Designing a nanobody against NUDT7

The site on this target, the peroxisomal coenzyme A diphosphatase NUDT7 from Lentibacillus, mixes acidic side chains, nonpolar patches and exposed backbone across helices and loops. A binder has to cover the nonpolar parts without stranding polar groups away from water. All structures and binding outcomes here come from computation, not experiment.

Target sequence: MLRAEELIKRVDQHSPSLLGKEHYREYGILIPLIMVKGEIHLLFEVRAMNMRSQPGDVCFPGGRMEDGDINPEACAVRETCEEIGLTPSQIHNIHKLGHVISEGRIIHLFTGFIPSEDPLNPDPGEVDHVFTAPLDYFMTTTPERYQVGFRAIPEKDFPLDLIQGGENYNWQKRYIEELFFKYEDKVIWGLTAYLITRLINIVKP

Starting nanobody: QVQLVESGGGLVQAGGSLRLSCAASGSISDIYYTGWYRQAPGKQRELVAAIFNDGRTDYADSVKGRFTLSRDNAKNTVYLQMNSLKPEDTAVYYCNVLYKKIYWGQGTQVTVSS

Predicted structure:
């Protein structure tokens, strides 16, 4: 049996943190910035068509944190280097913008400048190809907005008799907003579009 | 291709010292960081210390003040000086580096007897 003074001591020694953080998948994502003809462009990947998730989707370099990643910046750097064929010293002015919480994920978001003269070497196992789009396009374009609705589907034999309301329990519907940017023949949506809006919010005058 | 070789492990009595080395093969000037990790039997691997390309260092609380990192860029080698060793420091020590991707060494055993 835990005594009050022992409880207080243990709680006092605890540093405040995100409780339940271990249930989130943590990611590092870097938005690569590249100078093209004197203008700032964002560099995007089109995911390889043989990938298990989101084949052919437009994304930024990034991925899930691994045991060897010292911190989220290291994860974002590692994934960028693996996916587009850079060394760490080729990524300049790395800044953390913050983190985004999305659908069970904590996404640590960074920007960094990459060289415009050196050829990239995308990993064909993860990247079909890369392309760039001007930052100014995103700063001057309102993305199209759509809603995606979700409803709860309890498992078979969910114990409805243990909750107030029973079988009449009101499972609140939930919606998320999906944003779409259309640039040339590319459609940029989902998390990638959302991250762009976070960057635009920070850099707009 | 990068290969890492750890060395300097061994058996030491409590209060003693060891210096671990993590030597990277090849011409790799763009290592982002070198990290030292340890794994005791039945436990998860944990970060002990790290040194970044800009000279920043980070240490686990359990080793601050006792362990010190240093780097010899000419030899592509990072050293972990471990002083005031305790039995709870007993583990296999691994290094890793980030250079385009993460590379791991095979580990070196450190055993601290009481």
């Amino acid at each position: 049996m835990l005594r009050a003074e022992e409880l207080i001591k243990r709680v006092d020694q605890h540093s405040p943190s995100l409780l339940g953080k271990e249930h989130y998948r943590e990611y590092g994502i870097l938005i690569p910035l590249i100078m093209v003809k004197g203008e700032i462009h964002l560099l995007f990947e089109v995911r390889a068509m043989n990938m298990r998730s989101q084949p052919g989707d437009v994304c930024f370099p990034g991925g899930r944190m691994e045991d060897g990643d010292i911190n989220p910046e290291a994860c974002a750097v590692r994934e960028t280097c693996e996916e587009i064929g850079l060394t760490p010293s080729q990524i300049h002015n790395i800044h953390k913008l913050g983190h985004v919480i999305s659908e069970g994920r904590i996404i640590h978001l960074f920007t960094g400048f990459i060289p415009s003269e050196d050829p990239l070497n995308p990993d064909p196992g993860e990247v079909d190809h890369v392309f760039t789009a001007p930052l100014d396009y995103f700063m001057t374009t309102t993305p199209e907005r759509y809603q995606v609705g979700f409803r709860a589907i309890p498992e078979k034999d969910f114990p409805l008799d243990l909750i107030q309301g029973g079988e009449n329990y009101n499972w609140q519907k939930r919606y998320i907003e999906e944003l779409f940017f259309k640039y040339e023949d590319k459609v940029i949506w989902g998390l990638t579009a959302y991250l762009i809006t976070r960057l635009i919010n920070i850099v707009k005058p | 291709q990068v290969q890492l070789v750890e060395s300097g492990g061994g058996l030491v009595q409590a209060g003693g010292s060891l210096r671990l080395s993590c030597a990277a093969s090849g011409s790799i000037s763009d290592i982002y960081y070198t990290g030292w990790y340890r794994q005791a039997p039945g436990k998860q691997r944990e970060l002990v210390a790290a040194i970044f390309n800009d000279g920043r260092t980070d240490y686990a609380d359990s080793v601050k003040g006792r362990f010190t990192l240093s780097r010899d860029n000419a030899k592509n080698t990072v050293y972990l000086q471990m002083n005031s060793l305790k039995p709870e420091d007993t583990a296999v020590y691994y290094c890793n580096v980030l250079y385009k991707k993460i590379y791991w060494g095979q580990g070196t055993q450190v055993t601290v007897s009481s």

Numbering runs sequentially along each chain, with no antibody scheme, and mutations are always in the binder. At the start, CDR1 reaches the target's Glu73, Thr87 and Ser89, CDR2 rests on its Ile70, and CDR3 and the framework surround its Gly68.

D30Y+Y33M+I102H is predicted to strongly disfavor binding. No reliable pose emerges. Binder Asp30 had hydrogen-bonded to the target's Thr87 and Ser89, Tyr33 to its Gly68 backbone, and Ile102 had packed against its Gly68, Asp69 and Arg78. With all three changed, the cause cannot be singled out.

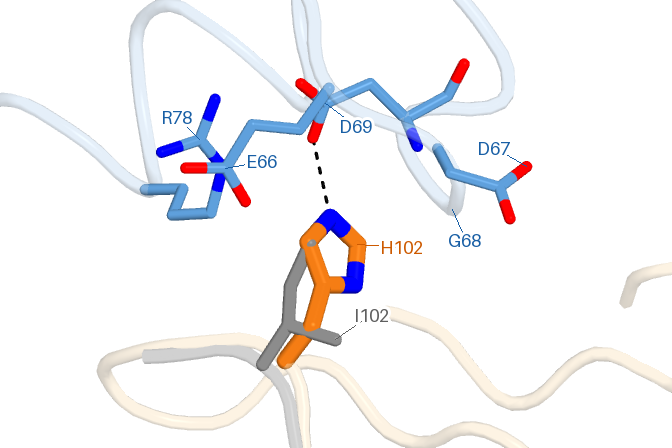
I102H near target Gly68, Asp69 and Arg78, with the old side chain gray, the new one orange and target residues blue. Dashes in these pictures mark polar contacts in a single prediction; the text counts only contacts that most of the models share.

The sequence containing F52I+K100I is predicted to bind more tightly. In CDR2, isoleucine keeps the nonpolar contact that phenylalanine made with target Ile70. In CDR3, Ile100 exchanges packing on target Thr87 for glancing contacts from Arg78 to Thr87, and binder Lys101 leaves target Glu82. These contacts do not explain the gain, but both mutations carry forward.

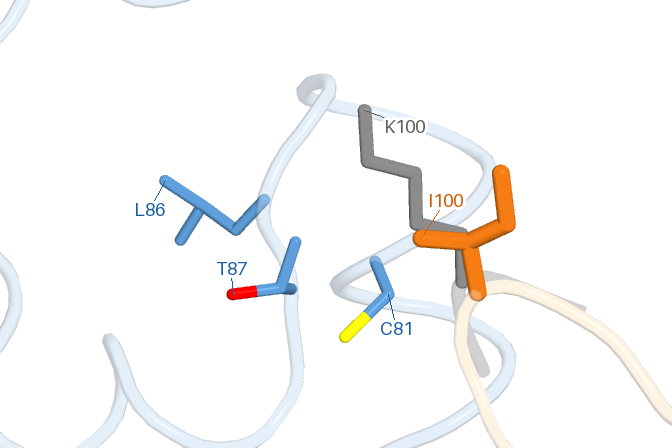
K100I beside target Cys81, Leu86 and Thr87.

The predicted affinity of T57R+Y99D+I100K comes out ahead of the best design so far. Neither Arg57 nor Asp99 holds a steady target contact, and the restored Lys100 only grazes the surface, as isoleucine did. Binder Asp30 gains packing on target Thr87. An added positive charge might suit this acidic site, though no mutation is isolated. All three are kept.

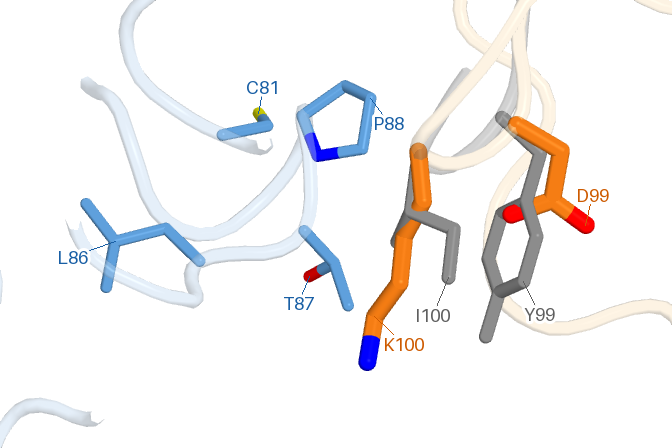
I100K and Y99D near target Cys81, Leu86, Thr87 and Pro88.

With Y33V+L98V+I102T, predicted affinity drops sharply. The complex has no dependable pose. Each mutation shortens a contacting side chain: Tyr33 had covered target Ile70 and Ala74, while Leu98 and Ile102 both lay against target Arg78. Lost packing is a plausible cause.

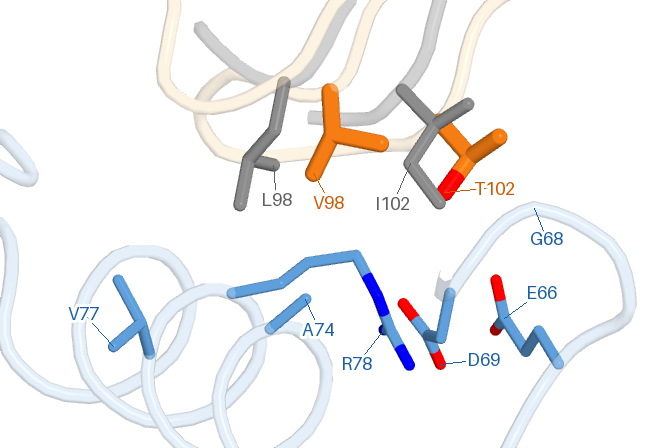
I102T and L98V near target Gly68, Asp69, Val77 and Arg78.

Y33L+A50I+R56K+L98D weighs heavily against binding in the model. Again no pose is trustworthy. Leu33 cannot make tyrosine's hydrogen bond, Ile50 adds bulk where alanine met target Ile70, Lys56 alters the salt bridge partner of target Glu73, and Asp98 puts a charge where leucine packed on target Arg78. Any of these could contribute.

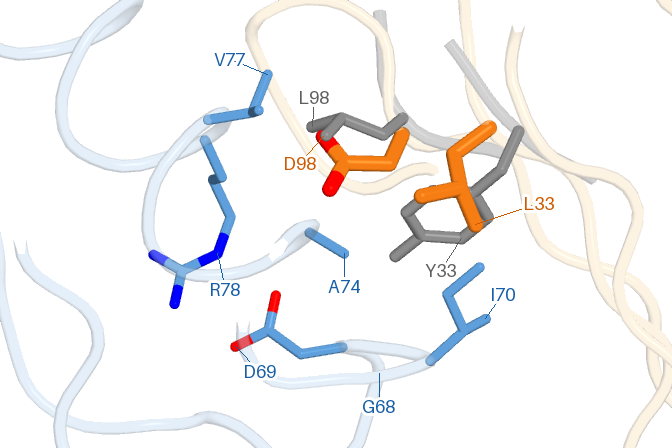
Y33L and L98D laid onto the earlier design's pose, near target Gly68, Ile70, Ala74 and Arg78.

The sequence containing D58Y+L98T is expected to bind about as tightly as the best design so far. Position 58 in CDR2 stays clear of the target, and Thr98 packs on target Arg78 as leucine did, so a smaller, more polar residue seems acceptable there. Binder Asp99 gains contact with target Pro88, and Lys100 with target Cys81 and Glu82, without a net benefit. The pair is not adopted here.

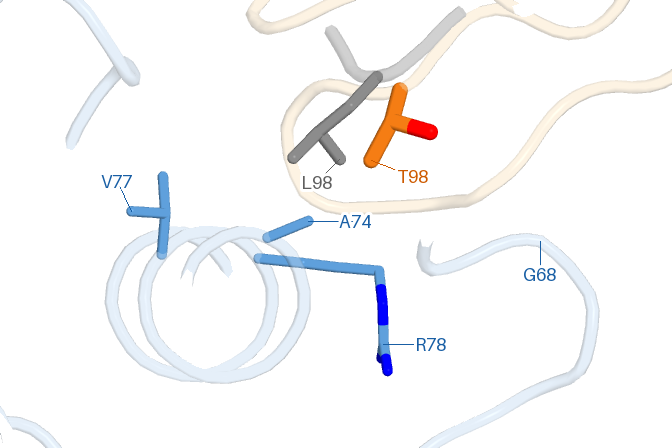
L98T among target Gly68, Ala74, Val77 and Arg78.

The modelled affinity of I102A comes out far behind. This single mutation leaves no credible pose. Isoleucine had rested on target Gly68 and Arg78, and a methyl group probably cannot fill that space. Glycine leaves its backbone exposed and arginine has an aliphatic stem, so both can accept nonpolar packing.

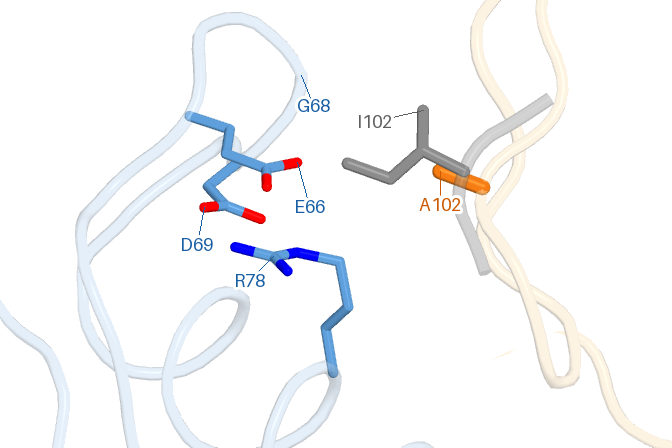
I102A facing target Glu66, Gly68, Asp69 and Arg78.

With D30P+Y32F+D58Y+L98T, predicted affinity rises. Pro30 gives up aspartate's hydrogen bonds and just brushes target Ser89. Phe32, lacking a hydroxyl, leaves target Glu73 and packs on Ser89. Binder Tyr33 takes over, moving its hydrogen bond from the target's Gly68 backbone to Glu73 and adding contact with Val77. Thr98 adds target Ala74, Tyr58 stays out of contact, and binder Leu47 and Ile52 loosen from target Ile70. Since D58Y+L98T was neutral by itself, the CDR1 pair probably drives the gain, perhaps with its help. All four carry forward.

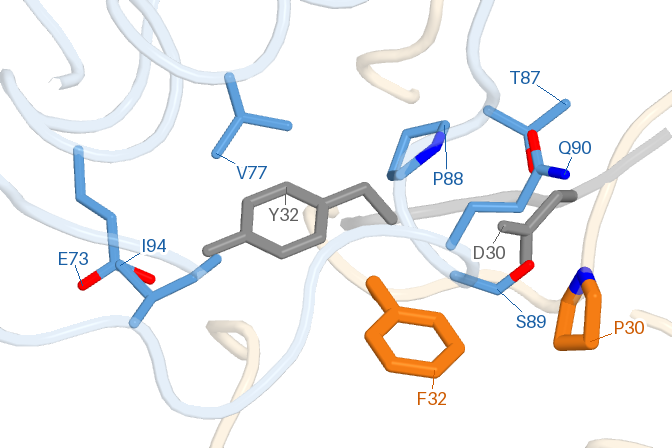
Y32F and D30P near target Glu73, Val77, Thr87, Pro88 and Ser89.

S29P+A50L is predicted to be very unfavorable for binding. No convincing pose is found. Ser29 had skimmed target Thr87, Pro88 and Ser89, and Ala50 had packed on target Ile70. A second consecutive proline may strain CDR1, or leucine may fit poorly against Ile70.

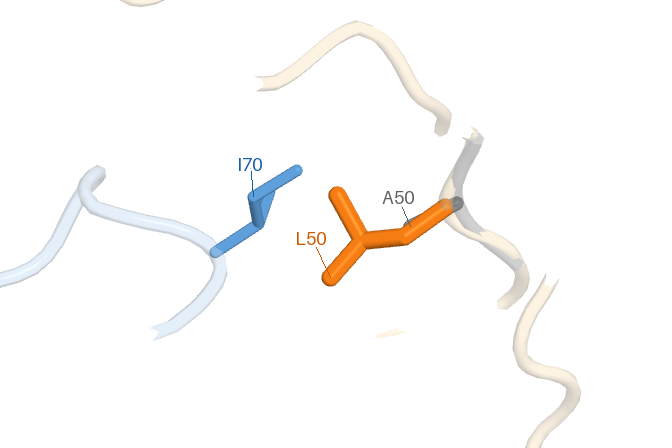
A50L laid onto the earlier design's pose, beside target Ile70.

The sequence containing P30H is predicted to bind much more loosely. Histidine packs on target Thr87, where proline had only grazed Ser89, but its neighbors shift. Binder Phe32 moves from target Ser89 to Val77 and Pro88, Tyr33 loses packing on target Glu73, and Thr98 loses target Ala74. Proline may matter more for shaping the loop than for touching the target.

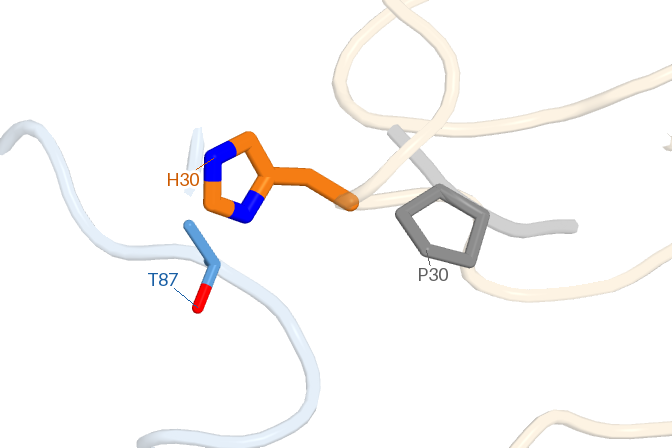
P30H beside target Thr87, with the old binder laid onto the new pose.

In computed affinity, Y33V+I52F+D99Y+K100G trails the best design so far by a wide margin. Val33 reaches only target Ile70, giving up the Glu73 hydrogen bond and broad helix packing. Gly100 has no side chain to lay on target Cys81 and Glu82. Phe52 packs on target Asn71 and Tyr99 keeps target Pro88, so the losses at 33 and 100 are the likelier causes.

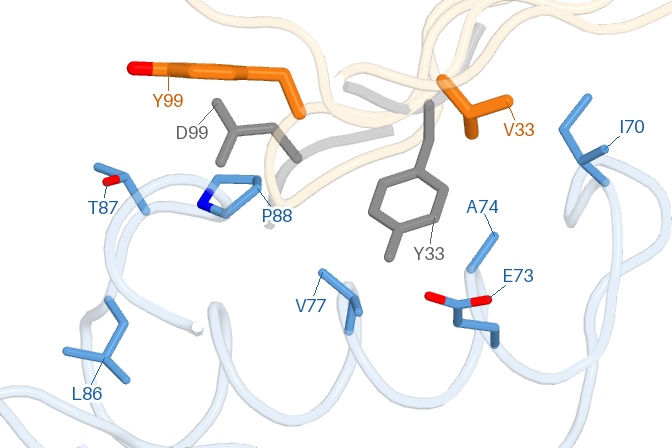
Y33V and D99Y near target Ile70, Glu73, Ala74, Val77 and Pro88.

With A50Y, predicted affinity increases. Alanine touched only target Ile70. Tyrosine keeps that contact and both packs against and hydrogen-bonds to target Asn71, while binder Phe32 gains target Pro88. A flat ring with a polar tip appears well matched to a nonpolar residue beside an amide. The mutation is kept.

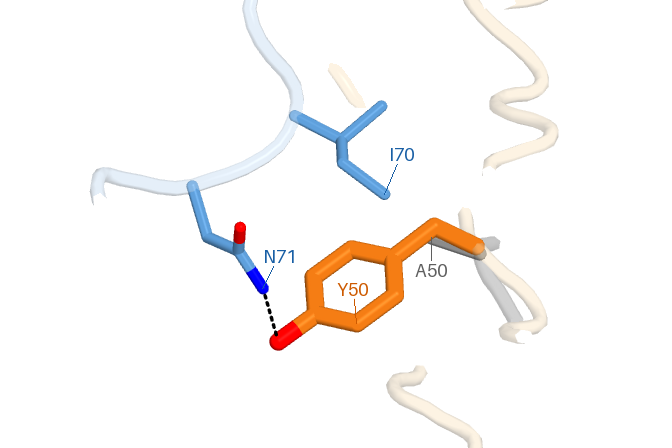
A50Y beside target Ile70 and Asn71.

Y33P+Y50A+D99Y strongly disfavors binding in the prediction. Pro33 merely grazes target Ile70 and Ala74, with no bond to Glu73, and Ala50 gives up target Asn71. Tyr99 adds target Thr87 to its Pro88 contact, which apparently cannot offset the two lost rings.

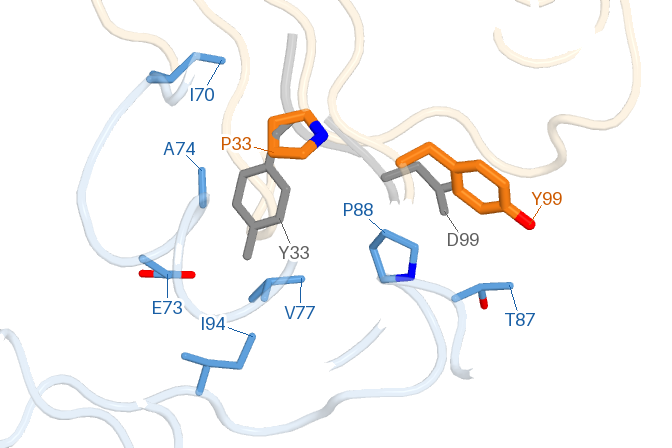
Y33P and D99Y near target Ile70, Glu73, Ala74, Thr87 and Pro88.

The sequence containing Y33W+I52Y+D99W is expected to bind far more loosely. Trp33 packs on target Glu73 and Ala74 but loses the hydrogen bond and the contacts with Ile70, Val77 and Pro88. Tyr52 hardly meets target Asn71, and Trp99 covers target Thr87 and Pro88. Binder Tyr37 and Tyr50 lose packing on target Gly68 and Asn71, respectively, suggesting that the larger rings unsettle the fit.

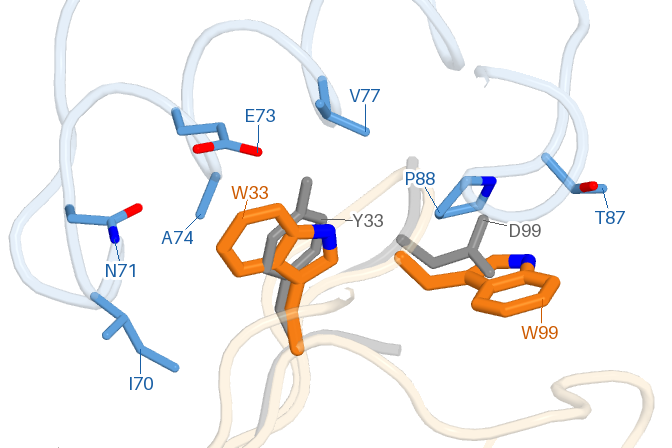
Y33W and D99W near target Glu73, Ala74, Val77, Thr87 and Pro88.

The predicted affinity of Y33V+Y50A+T98L comes out well behind. Val33 and Ala50 each touch only target Ile70, so the hydrogen bonds to Glu73 and Asn71 are gone. Leu98 meets target Ala74 and Arg78 just as threonine did, which points to the missing tyrosines.

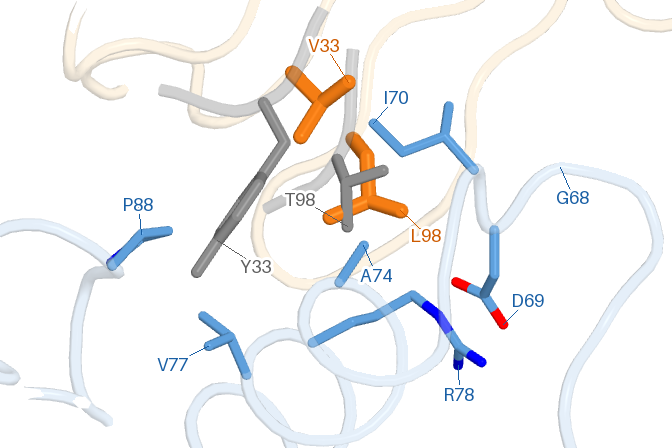
Y33V and T98L near target Ile70, Ala74, Val77 and Arg78.

With Y50T+T98I+D99S+K101Y, modelled affinity falls steeply. No pose can be trusted. Threonine is probably too short to replace Tyr50 at target Asn71, but the accompanying CDR3 mutations, at residues that faced target Ala74, Arg78 and Pro88, prevent a firm assignment.

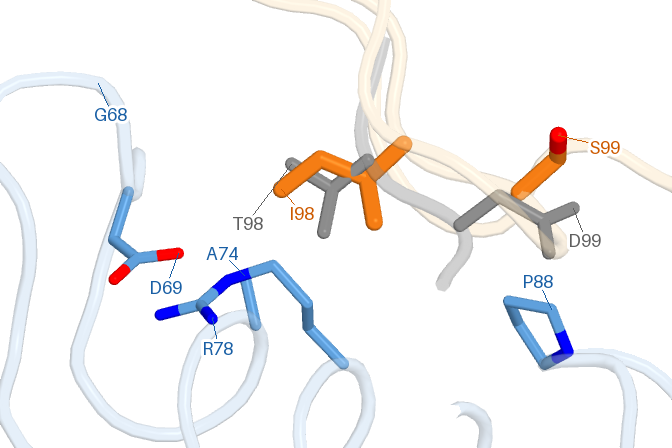
T98I and D99S laid onto the earlier design's pose, near target Ala74, Arg78 and Pro88.

D99G is predicted to disfavor binding greatly. Aspartate had packed on target Pro88, whereas glycine makes only faint contact with it and with Arg78. The cost may combine lost packing with a more flexible CDR3.

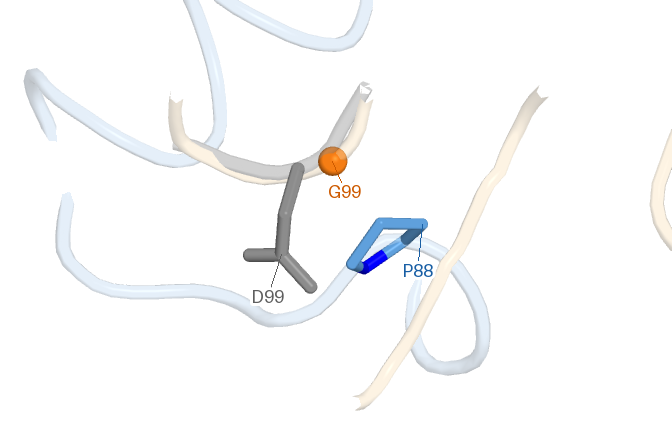
D99G beside target Pro88.

The sequence containing S29Y+F32W+Y50R+I52F is computed to bind much more loosely. It yields no reliable pose. Bigger rings replace Ser29 at target Thr87, Phe32 at target Pro88 and Ser89, and Ile52 near target Ile70, while arginine replaces the tyrosine bonded to target Asn71. Crowding and that lost ring are both possible causes.

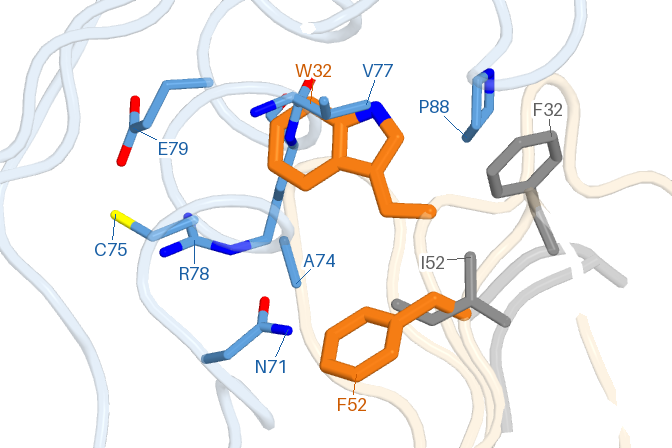
F32W and I52F laid onto the earlier design's pose, near target Asn71, Ala74, Val77 and Pro88.

The best design overall carries D30P+Y32F+A50Y+F52I+T57R+D58Y+L98T+Y99D. Its interface is modelled with confidence, and it is predicted to bind far better than the starting nanobody.

Final sequence: QVQLVESGGGLVQAGGSLRLSCAASGSISPIFYTGWYRQAPGKQRELVAYIINDGRRYYADSVKGRFTLSRDNAKNTVYLQMNSLKPEDTAVYYCNVTDKKIYWGQGTQVTVSS

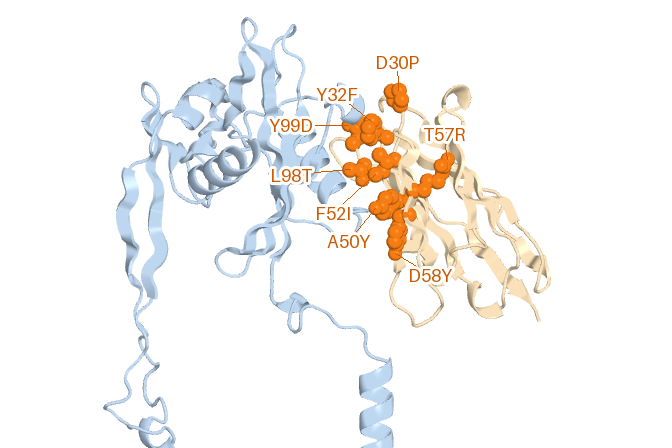
The whole final complex, with the target pale blue, the binder pale orange and side chains that differ from the start as orange spheres.

The predictions favor two binder tyrosines that both pack and hydrogen-bond. Tyr33 spans the target from Ile70 to Pro88 and bonds to Glu73, and Tyr50 covers target Ile70 and bonds to Asn71. Every design replacing Tyr33 fares much worse, though always alongside other mutations. The target's Gly68 loop calls for nonpolar bulk at binder position 102, supplied by isoleucine, while binder Tyr37 and Asn96 bond to the Gly68 backbone and Trp104 packs against it. Binder Arg56 adds a salt bridge to target Glu73.

Around that core, the models favor proline at binder position 30 together with phenylalanine at 32, a side chain at 99 to meet target Pro88, and either threonine or leucine at 98 against target Arg78. The clearest things to avoid are alanine at 102, glycine at 99 and histidine at 30, each predicted to be very costly on its own.